# Replacements in an antibody Fv against a bacterial HEAT repeat domain-containing protein

Target, a bacterial HEAT repeat domain-containing protein (possibly one domain of it): MIRKYDIAGDRKKESPRILLRRRVRELLGSGDLEQVIREIGKIPPRKAISPLISVFYDSDPELRSKAISVFGRIAADLANEDMEAARVVMRRLMWMLNDESGGIGWGAPEAMAEAMACHPRLAEEYVRILLSYIREDGNFLEYEPLRRGALWGIGRLARVYPEMLIELDAARYIRPYLESDDPLSRSLSARALRMLGDKADY

Starting antibody Fv: VH: QVQLVQSGAEVKKPGSSVKVSCKASGGTLRNHAISWVRQAPGQGLEWMGGIIPFFDLTNYAQKFQGRVTITADESTSTAYMELSSLRSEDTAVYYCARDLRRGEKEGFWGQGTLVTVSS VL: DIQMTQSPSSLSASVGDRVTITCRASQSVHGNLNWYQQKPGKAPKLLIYAAKNLDSGVPSRFSGSGSGTDFTLTISSLQPEDFATYYCQQSYDSRKTFGQGTKVEIK

Modelled complex:
Amino acid sequence: MIRKYDIAGDRKKESPRILLRRRVRELLGSGDLEQVIREIGKIPPRKAISPLISVFYDSDPELRSKAISVFGRIAADLANEDMEAARVVMRRLMWMLNDESGGIGWGAPEAMAEAMACHPRLAEEYVRILLSYIREDGNFLEYEPLRRGALWGIGRLARVYPEMLIELDAARYIRPYLESDDPLSRSLSARALRMLGDKADY
Amino acid sequence: QVQLVQSGAEVKKPGSSVKVSCKASGGTLRNHAISWVRQAPGQGLEWMGGIIPFFDLTNYAQKFQGRVTITADESTSTAYMELSSLRSEDTAVYYCARDLRRGEKEGFWGQGTLVTVSS
Amino acid sequence: DIQMTQSPSSLSASVGDRVTITCRASQSVHGNLNWYQQKPGKAPKLLIYAAKNLDSGVPSRFSGSGSGTDFTLTISSLQPEDFATYYCQQSYDSRKTFGQGTKVEIK
């Protein structure tokens, strides 16, 4: 949004962080996923993370979905460059989910899953944490729209790492959602279980 | 109903450490972010850091990095904040707070602990 | 860390007045903003979470608005018990920050 000029004075100068956030949002809207990944990949990964997270709060669902996908790739690039920096990013997403004072951690479970899908070491370190968000005996997400995000993320990981999820007995924790009052939770859980069953020995 | 009860007031000498406790009753700290906030006399609120006990995950304000240690004991539902190398400007009321998660009714604060740093 | 700047630092008002307090973030915090009320000698009390939602038991004369960088707390008809200091706080970043506070005094 462009600020109006003051009749008597100069335009308010925007910070480099605001300009970068605007640029990332523009790139997300400018082309297909692969083109956007290439263009955002020109930005140092450390600098792209916060702008991408800010788009999880956008009103446009297609823009949010693209931001989450691009986030996964950028987080993986960060992990290849500096694994501890990527862990800091994952912990930021965890804080967004455990501390909702002032807001909702939109996109956080999906973004965790995308980062894991793009980087096997992140998956090894964080898959149990993602699974804990759907377990009533874990760090259960009480807010159903965020829990749907975690279910979606677990399904995403079931496609990429079915053996990892089978070893964790993930199906045990997913199955209760087949009986959820929420139709979307039923659909997401069924999809995740199908991917785990489709990867069993046949 | 959750209540947070903090340890009593303390008087400390410069250079020493203080450890303030925050015990929950009527609920759990395990799955929440537990914050520590201080307020010097006549001043505003200052967030120091927090912990998610379930993950043993801490995060500290830049100003306090290296001087503050936040821990939790799940068996007693108690969080702790330890501040080291105390100075006179650390004189403040120290609060713990259980942060809101979506689906919770309200945020909860302890009664505050006055820590006075003087010779 | 995200800086939060409140305006005004203090104000004087009469019972029945409409009071407006603003809070500006140094970068977007989207809707991740709380408002707290604090009376002398007491712990802060949450009034508004997620920019606009009243906490349990908070009177409807309190309202919050805004998103991004600019937020407003409004008290539609000031009551005697509303004379206090008000703080905004962002929780978008894991390193939370408070505004410096706004003291609301009786005229």

The site combined helical target residues, including Tyr57, Met94, Trp95, Asn98 and Tyr133, with loops spanning Asp99 to Gly103 and Glu136 to Tyr143. Numbering ran sequentially along each chain, without an antibody numbering scheme. Every structure and binding outcome here was computed, not measured.

A script chose the replacements. Each mutant was made from and compared with the best design so far, called the template.

## Heavy p.Asn59Tyr + heavy p.Asp99Gly + heavy p.Leu100Val + light p.Asn32Ser

This mutant underperformed badly in silico. In the template, heavy Asn59 lay against target Trp95, heavy Asp99 sat beside the like-charged target Asp99, and heavy Leu100 made backbone hydrogen bonds with target Glu100 and Ser101. Light Asn32 bonded to target Tyr57 and Gly102. The mutant could not be docked reliably, and no single replacement could be blamed.

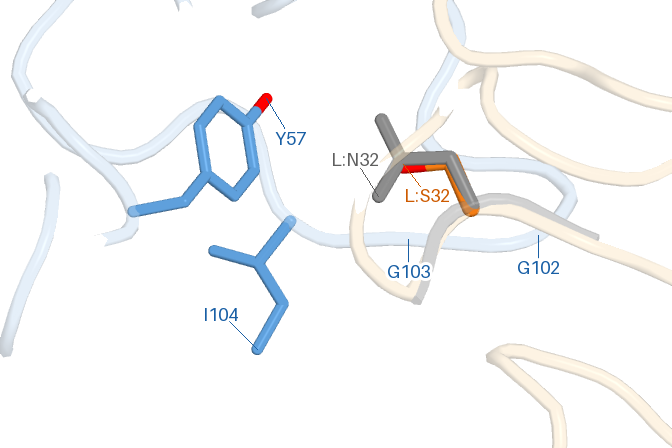
Light p.Asn32Ser overlaid on the template's pose, with the old side chain gray, the new one orange, and target Tyr57 and Gly102 to Ile104 blue. Throughout, dashed lines are the polar contacts of just the one model drawn; the description keeps to bonds found in a majority of the models.

## Heavy p.Asn31Asp + heavy p.Leu57Ser + heavy p.Asp99Leu + light p.Asn32Gly

Predicted affinity fell steeply. Heavy Asn31 had contacted target Asn98 and Asn139, while heavy Leu57 had covered target Arg91, Met94 and Trp95. Serine would offer that patch less hydrophobic surface, and glycine could not supply light Asn32's side-chain hydrogen bond. With heavy Asp99 also replaced and no trustworthy pose, the cause remained unresolved.

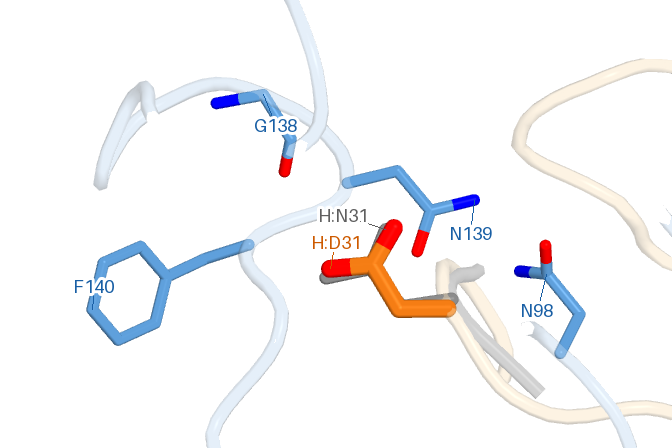
Heavy p.Asn31Asp overlaid on the template's pose, near target Asn98, Gly138, Asn139 and Phe140.

## Light p.Tyr92Arg

Arginine at this CDR-L3 position left predicted affinity about level. The tyrosine's packing against target Tyr57 disappeared, and the new positive charge lay near target Arg92. Neither apparently cost much, and the starting design remained the template.

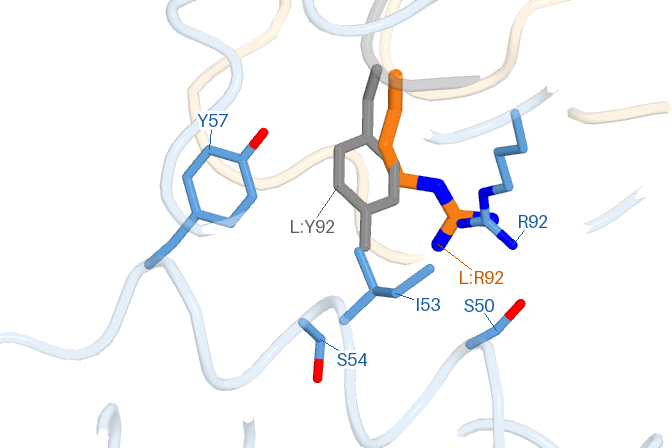
Light p.Tyr92Arg near target Ser54, Tyr57 and Arg92.

## Heavy p.Asp56Gly

The glycine mutant outperformed the template in silico and replaced it. Neither residue at this CDR-H2 position contacted the target consistently. Elsewhere, light Asn34 and Tyr92 gained hydrogen bonds to target Ser101 and Arg92, respectively, while heavy Arg101 lost its bond to target Phe140. Glycine may have eased the loop's conformation or helped by removing a charge, but the benefit appeared indirect.

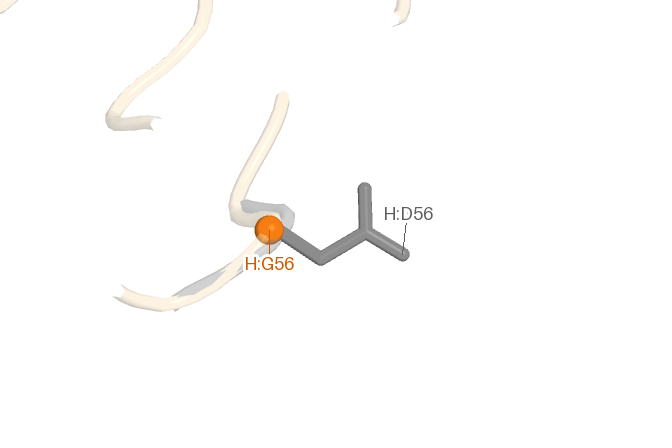
Heavy p.Asp56Gly, with no target residue close enough to draw.

## Heavy p.Arg102Val

Valine in CDR-H3 made no appreciable difference to predicted affinity. It packed against target Glu100, Ile104 and Tyr143 as arginine had, although the backbone hydrogen bond to Glu100 was lost. A positive charge therefore seemed dispensable here. The template was kept.

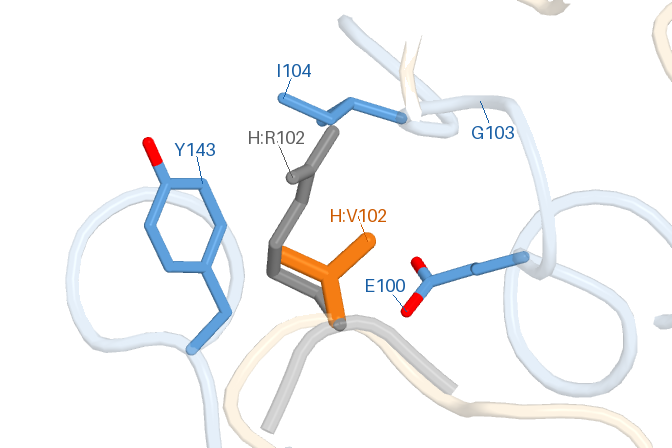
Heavy p.Arg102Val beside target Glu100, Ile104 and Tyr143.

## Heavy p.Leu57Trp

With tryptophan at this CDR-H2 position, predicted affinity dropped sharply. Leucine had fitted against target Arg91, Met94 and Trp95, whereas the mutant yielded no dependable binding mode. The large, rigid indole probably did not fit the space, suggesting that hydrophobicity alone was insufficient.

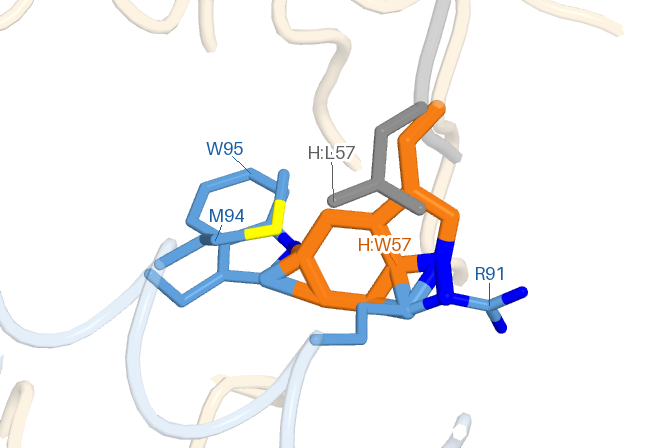
Heavy p.Leu57Trp with target Arg91, Met94 and Trp95.

## Heavy p.Leu100Val

This CDR-H3 mutant matched the template in silico and was not adopted. Valine preserved the backbone hydrogen bond to target Glu100 and the packing on Ser101, and added a backbone bond to Ser101. Reliance on main-chain atoms probably explained why a shorter side chain was tolerated.

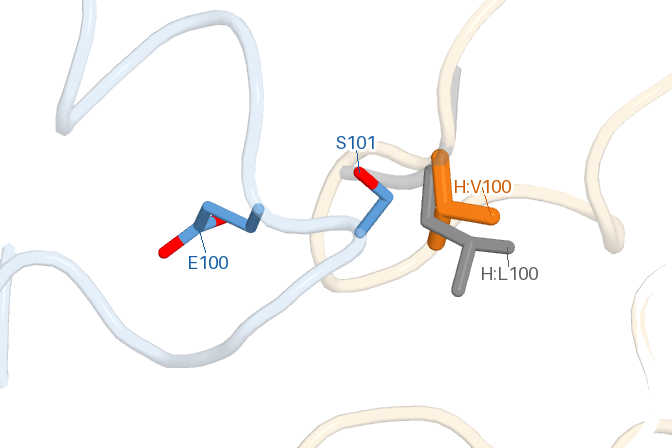
Heavy p.Leu100Val next to target Glu100 and Ser101.

## Light p.Tyr92Ile

Predicted affinity held steady with isoleucine. Tyrosine had packed on target Tyr57 and hydrogen-bonded to target Arg92, while isoleucine made no lasting contact. As with arginine, the ring seemed to contribute little overall. The template did not change.

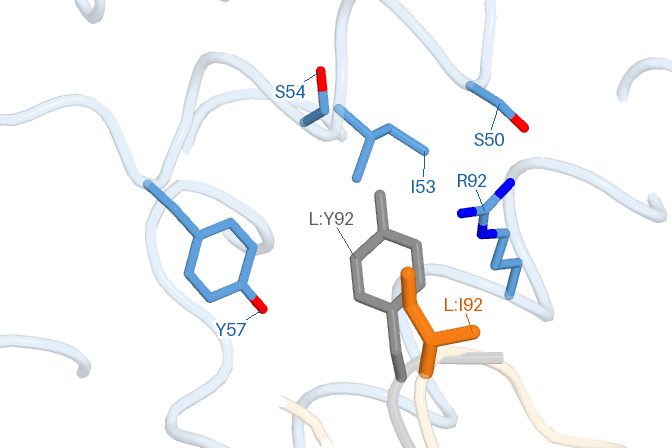
Light p.Tyr92Ile near target Ile53, Tyr57 and Arg92.

## Heavy p.Phe55Met + heavy p.Leu57Trp + light p.Leu33His + light p.Tyr92Trp

The combination underperformed by a wide margin in silico. Heavy Phe55 had nestled among target Met94, Ile129, Tyr133 and Asn139, and light Leu33 had shared a backbone hydrogen bond with target Gly102. No credible pose emerged. Heavy p.Leu57Trp had caused such a collapse alone, so this mutant revealed little about its other replacements.

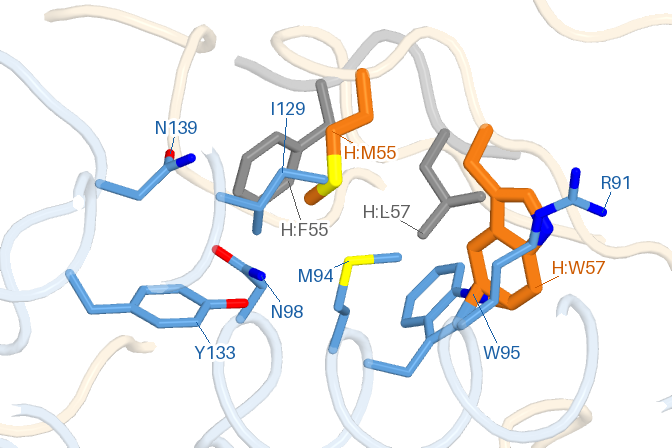
Heavy p.Phe55Met + p.Leu57Trp with target Arg91, Met94, Trp95, Ile129 and Tyr133.

## Light p.Asp55Ala

Predicted affinity rose with alanine in CDR-L2, and the mutant became the template. Neither side chain engaged the target steadily. Heavy Arg101 regained its hydrogen bond to target Phe140 but lost one to Leu97, and heavy Ala33 lost its bond to target Asn98. These shifts did not explain the gain, though removing a negative charge might have suited the target's acidic loops.

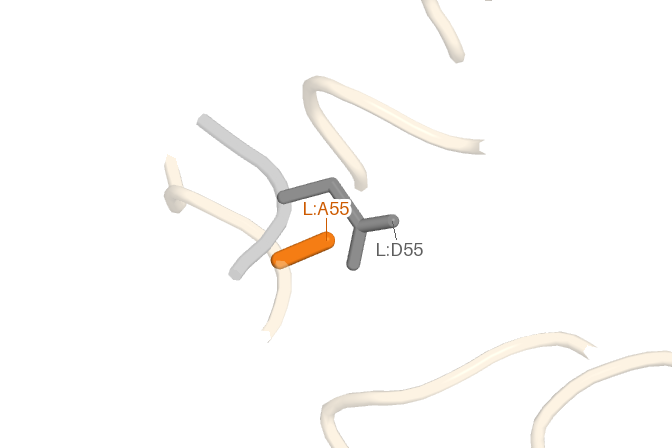
Light p.Asp55Ala, with no target residue within drawing distance.

## Heavy p.His32Phe

Phenylalanine in CDR-H1 performed on a par with histidine in silico. Histidine had made no regular contact, and the new ring only grazed target Asn98. Heavy Arg101 gained contacts while heavy Arg102 lost packing, perhaps an even trade. The template stayed.

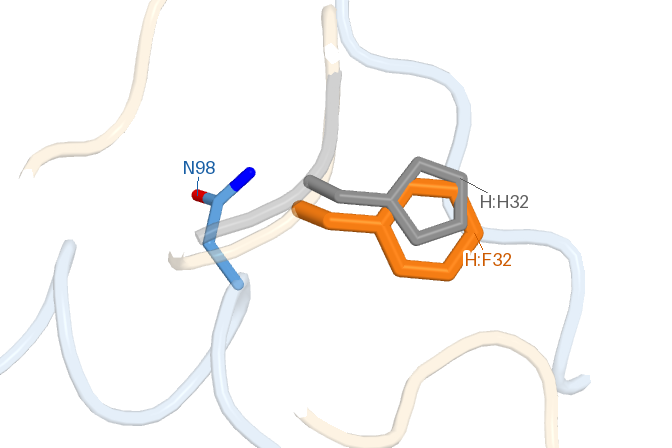
Heavy p.His32Phe beside target Asn98.

## Heavy p.Phe54Tyr + heavy p.Leu57Tyr + heavy p.Leu100Ile + light p.Lys96Gly

A large fall in predicted affinity followed. Heavy Phe54 had rested on target Ser132, Gly138 and Asn139, heavy Leu100 had bonded to target Glu100, and light Lys96 had formed a salt bridge with target Asp99. The mutant's placement was too uncertain to interpret. Another bulky ring at heavy position 57 and removal of the lysine's charge were plausible, unseparated causes.

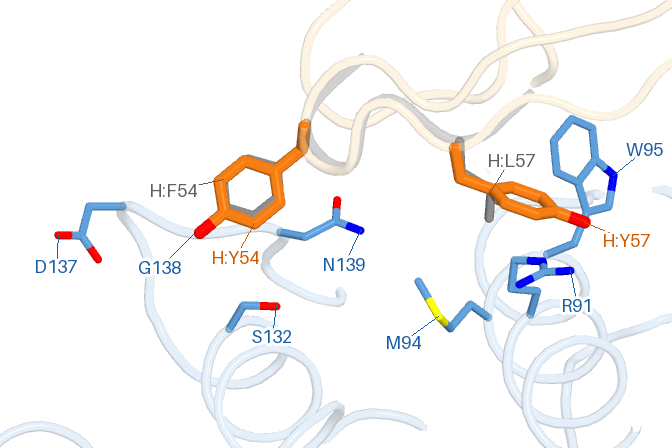
Heavy p.Phe54Tyr + p.Leu57Tyr with target Met94, Trp95, Ser132, Gly138 and Asn139.

## Heavy p.Arg102Asn

Asparagine outperformed arginine in silico and was carried forward. It kept the backbone hydrogen bond to target Glu100 and exchanged packing on Glu100, Ile104 and Tyr143 for packing on Glu142 and a bond to its backbone. Heavy Asn31 also gained a hydrogen bond to target Asn139. The short amide may have reached a polar partner that arginine missed and valine's side chain could not bond to.

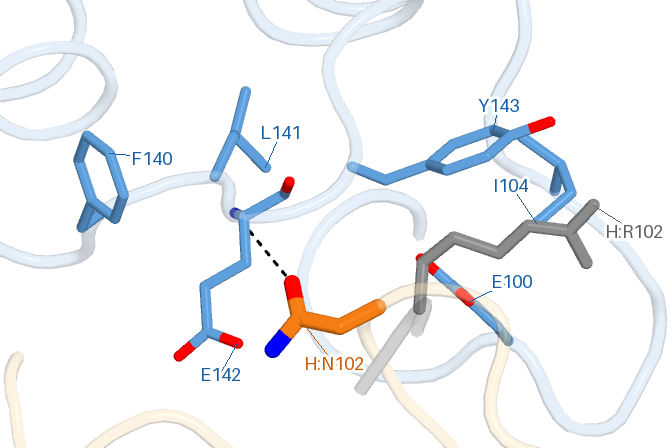
Heavy p.Arg102Asn among target Glu100, Ile104, Glu142 and Tyr143.

## Light p.Asn32Leu

Leucine in CDR-L1 neither raised nor lowered predicted affinity appreciably. In this template, asparagine merely packed on target Gly102, so it had no hydrogen bond to lose. Leucine extended the packing to target Tyr57 and Gly103 without evident benefit and was not retained.

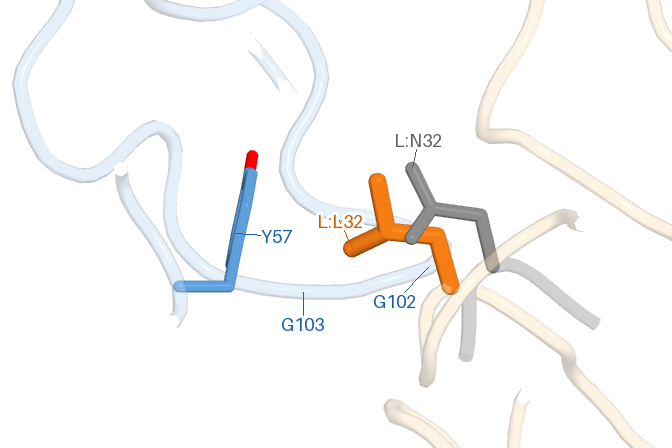
Light p.Asn32Leu against target Tyr57, Gly102 and Gly103.

## Heavy p.Gly103Ser

This CDR-H3 replacement was neutral in silico. Serine retained glycine's backbone hydrogen bond to target Glu100 and added packing on Tyr143. There appeared to be room for a small side chain, but the template was unchanged.

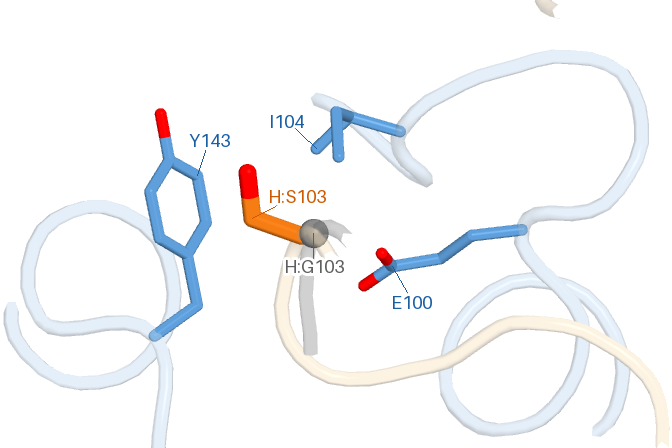
Heavy p.Gly103Ser near target Glu100, Ile104 and Tyr143.

## Heavy p.Pro53Phe + heavy p.Asn102Arg + heavy p.Gly103Ser + light p.Tyr92Asp

Together these replacements raised predicted affinity, giving a new template. Heavy position 53 remained without steady contact. Restored heavy Arg102 gave up target Glu142, packed on Glu100 and Tyr143, and bonded to the Glu100 backbone. Heavy Ser103 lost its bond to Glu100 and only brushed Glu142. Light Asp92 lost tyrosine's hydrogen bonds to target Ser50 and Arg92, and merely skimmed Tyr57.

Elsewhere, heavy Arg30 and Asn31 gained hydrogen bonds to the backbones of target Glu136 and Phe140, respectively, while heavy Ala33 lost contacts. A shifted CDR-H1 may have helped, but no replacement could be credited individually.

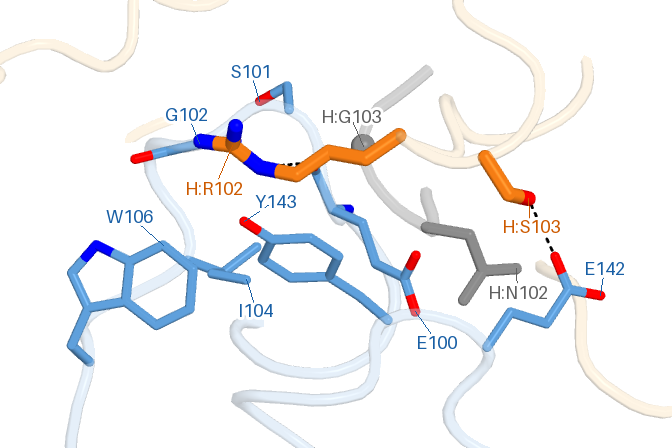
Heavy p.Asn102Arg + p.Gly103Ser with target Glu100, Ile104, Glu142 and Tyr143.

## Light p.Asn32Ile

The isoleucine mutant underperformed in silico and was dropped. In this template, asparagine hydrogen-bonded to target Tyr57 and the Gly103 backbone, whereas isoleucine only packed on target Ile104. Losing those bonds probably mattered, consistent with leucine's neutrality when they were absent, although the side chains' different branching could also have contributed.

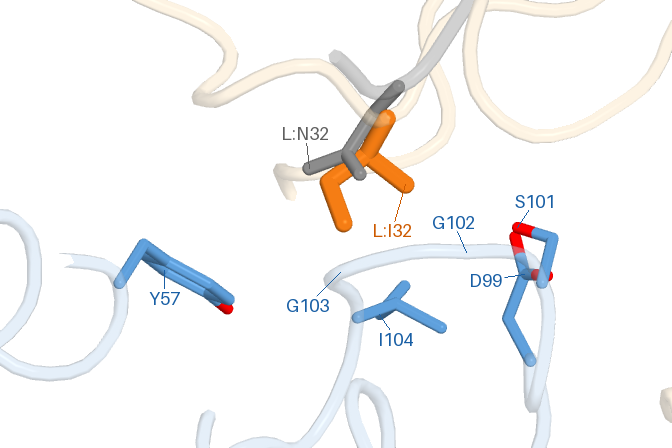
Light p.Asn32Ile near target Tyr57 and Ser101 to Ile104.

## The final design

Best design overall: VH: QVQLVQSGAEVKKPGSSVKVSCKASGGTLRNHAISWVRQAPGQGLEWMGGIIFFFGLTNYAQKFQGRVTITADESTSTAYMELSSLRSEDTAVYYCARDLRRSEKEGFWGQGTLVTVSS VL: DIQMTQSPSSLSASVGDRVTITCRASQSVHGNLNWYQQKPGKAPKLLIYAAKNLASGVPSRFSGSGSGTDFTLTISSLQPEDFATYYCQQSDDSRKTFGQGTKVEIK

It carried heavy p.Pro53Phe + p.Asp56Gly + p.Gly103Ser and light p.Asp55Ala + p.Tyr92Asp. It far outperformed the start in silico, and its interface was modelled with confidence.

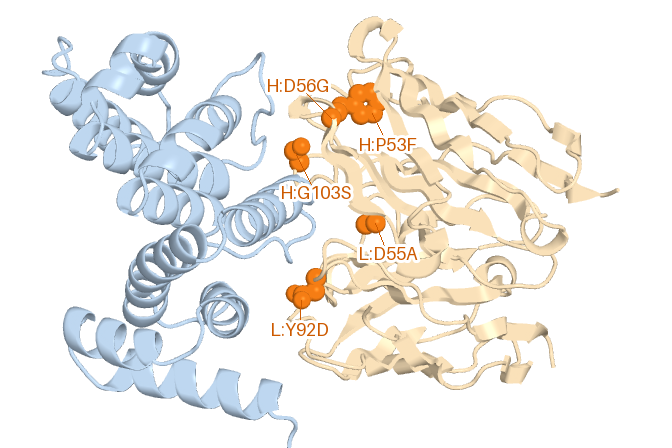
The final complex, with the target pale blue, the binder pale orange and side chains differing from the start as orange spheres.

## What the predictions favored

The predictions favored a hydrophobic CDR-H2 face, with heavy Ile52 and Leu57 on target Trp95, and heavy Phe54 and Phe55 around target Ser132 and Asn139. Heavy position 57 appeared to need a medium-sized aliphatic side chain. Every mutant altering it fared far worse, although only tryptophan was tested alone.

The target's loops were best met by polar groups. Heavy Arg30 and Asn31 bonded to the stretch from target Glu136 to Glu142, and heavy Arg101 formed a salt bridge with target Glu100. Light Asn32 bridged target Tyr57 and Gly103. Heavy position 100 accepted leucine or valine, and the preference between asparagine and arginine at heavy 102 may have depended on context. Light position 92 tolerated varied chemistry.

The predictions also favored removing the non-contacting aspartates at heavy 56 and light 55. They argued against bulky rings at heavy 57, isoleucine in place of a hydrogen-bonded light Asn32, and replacing several central contact residues at once.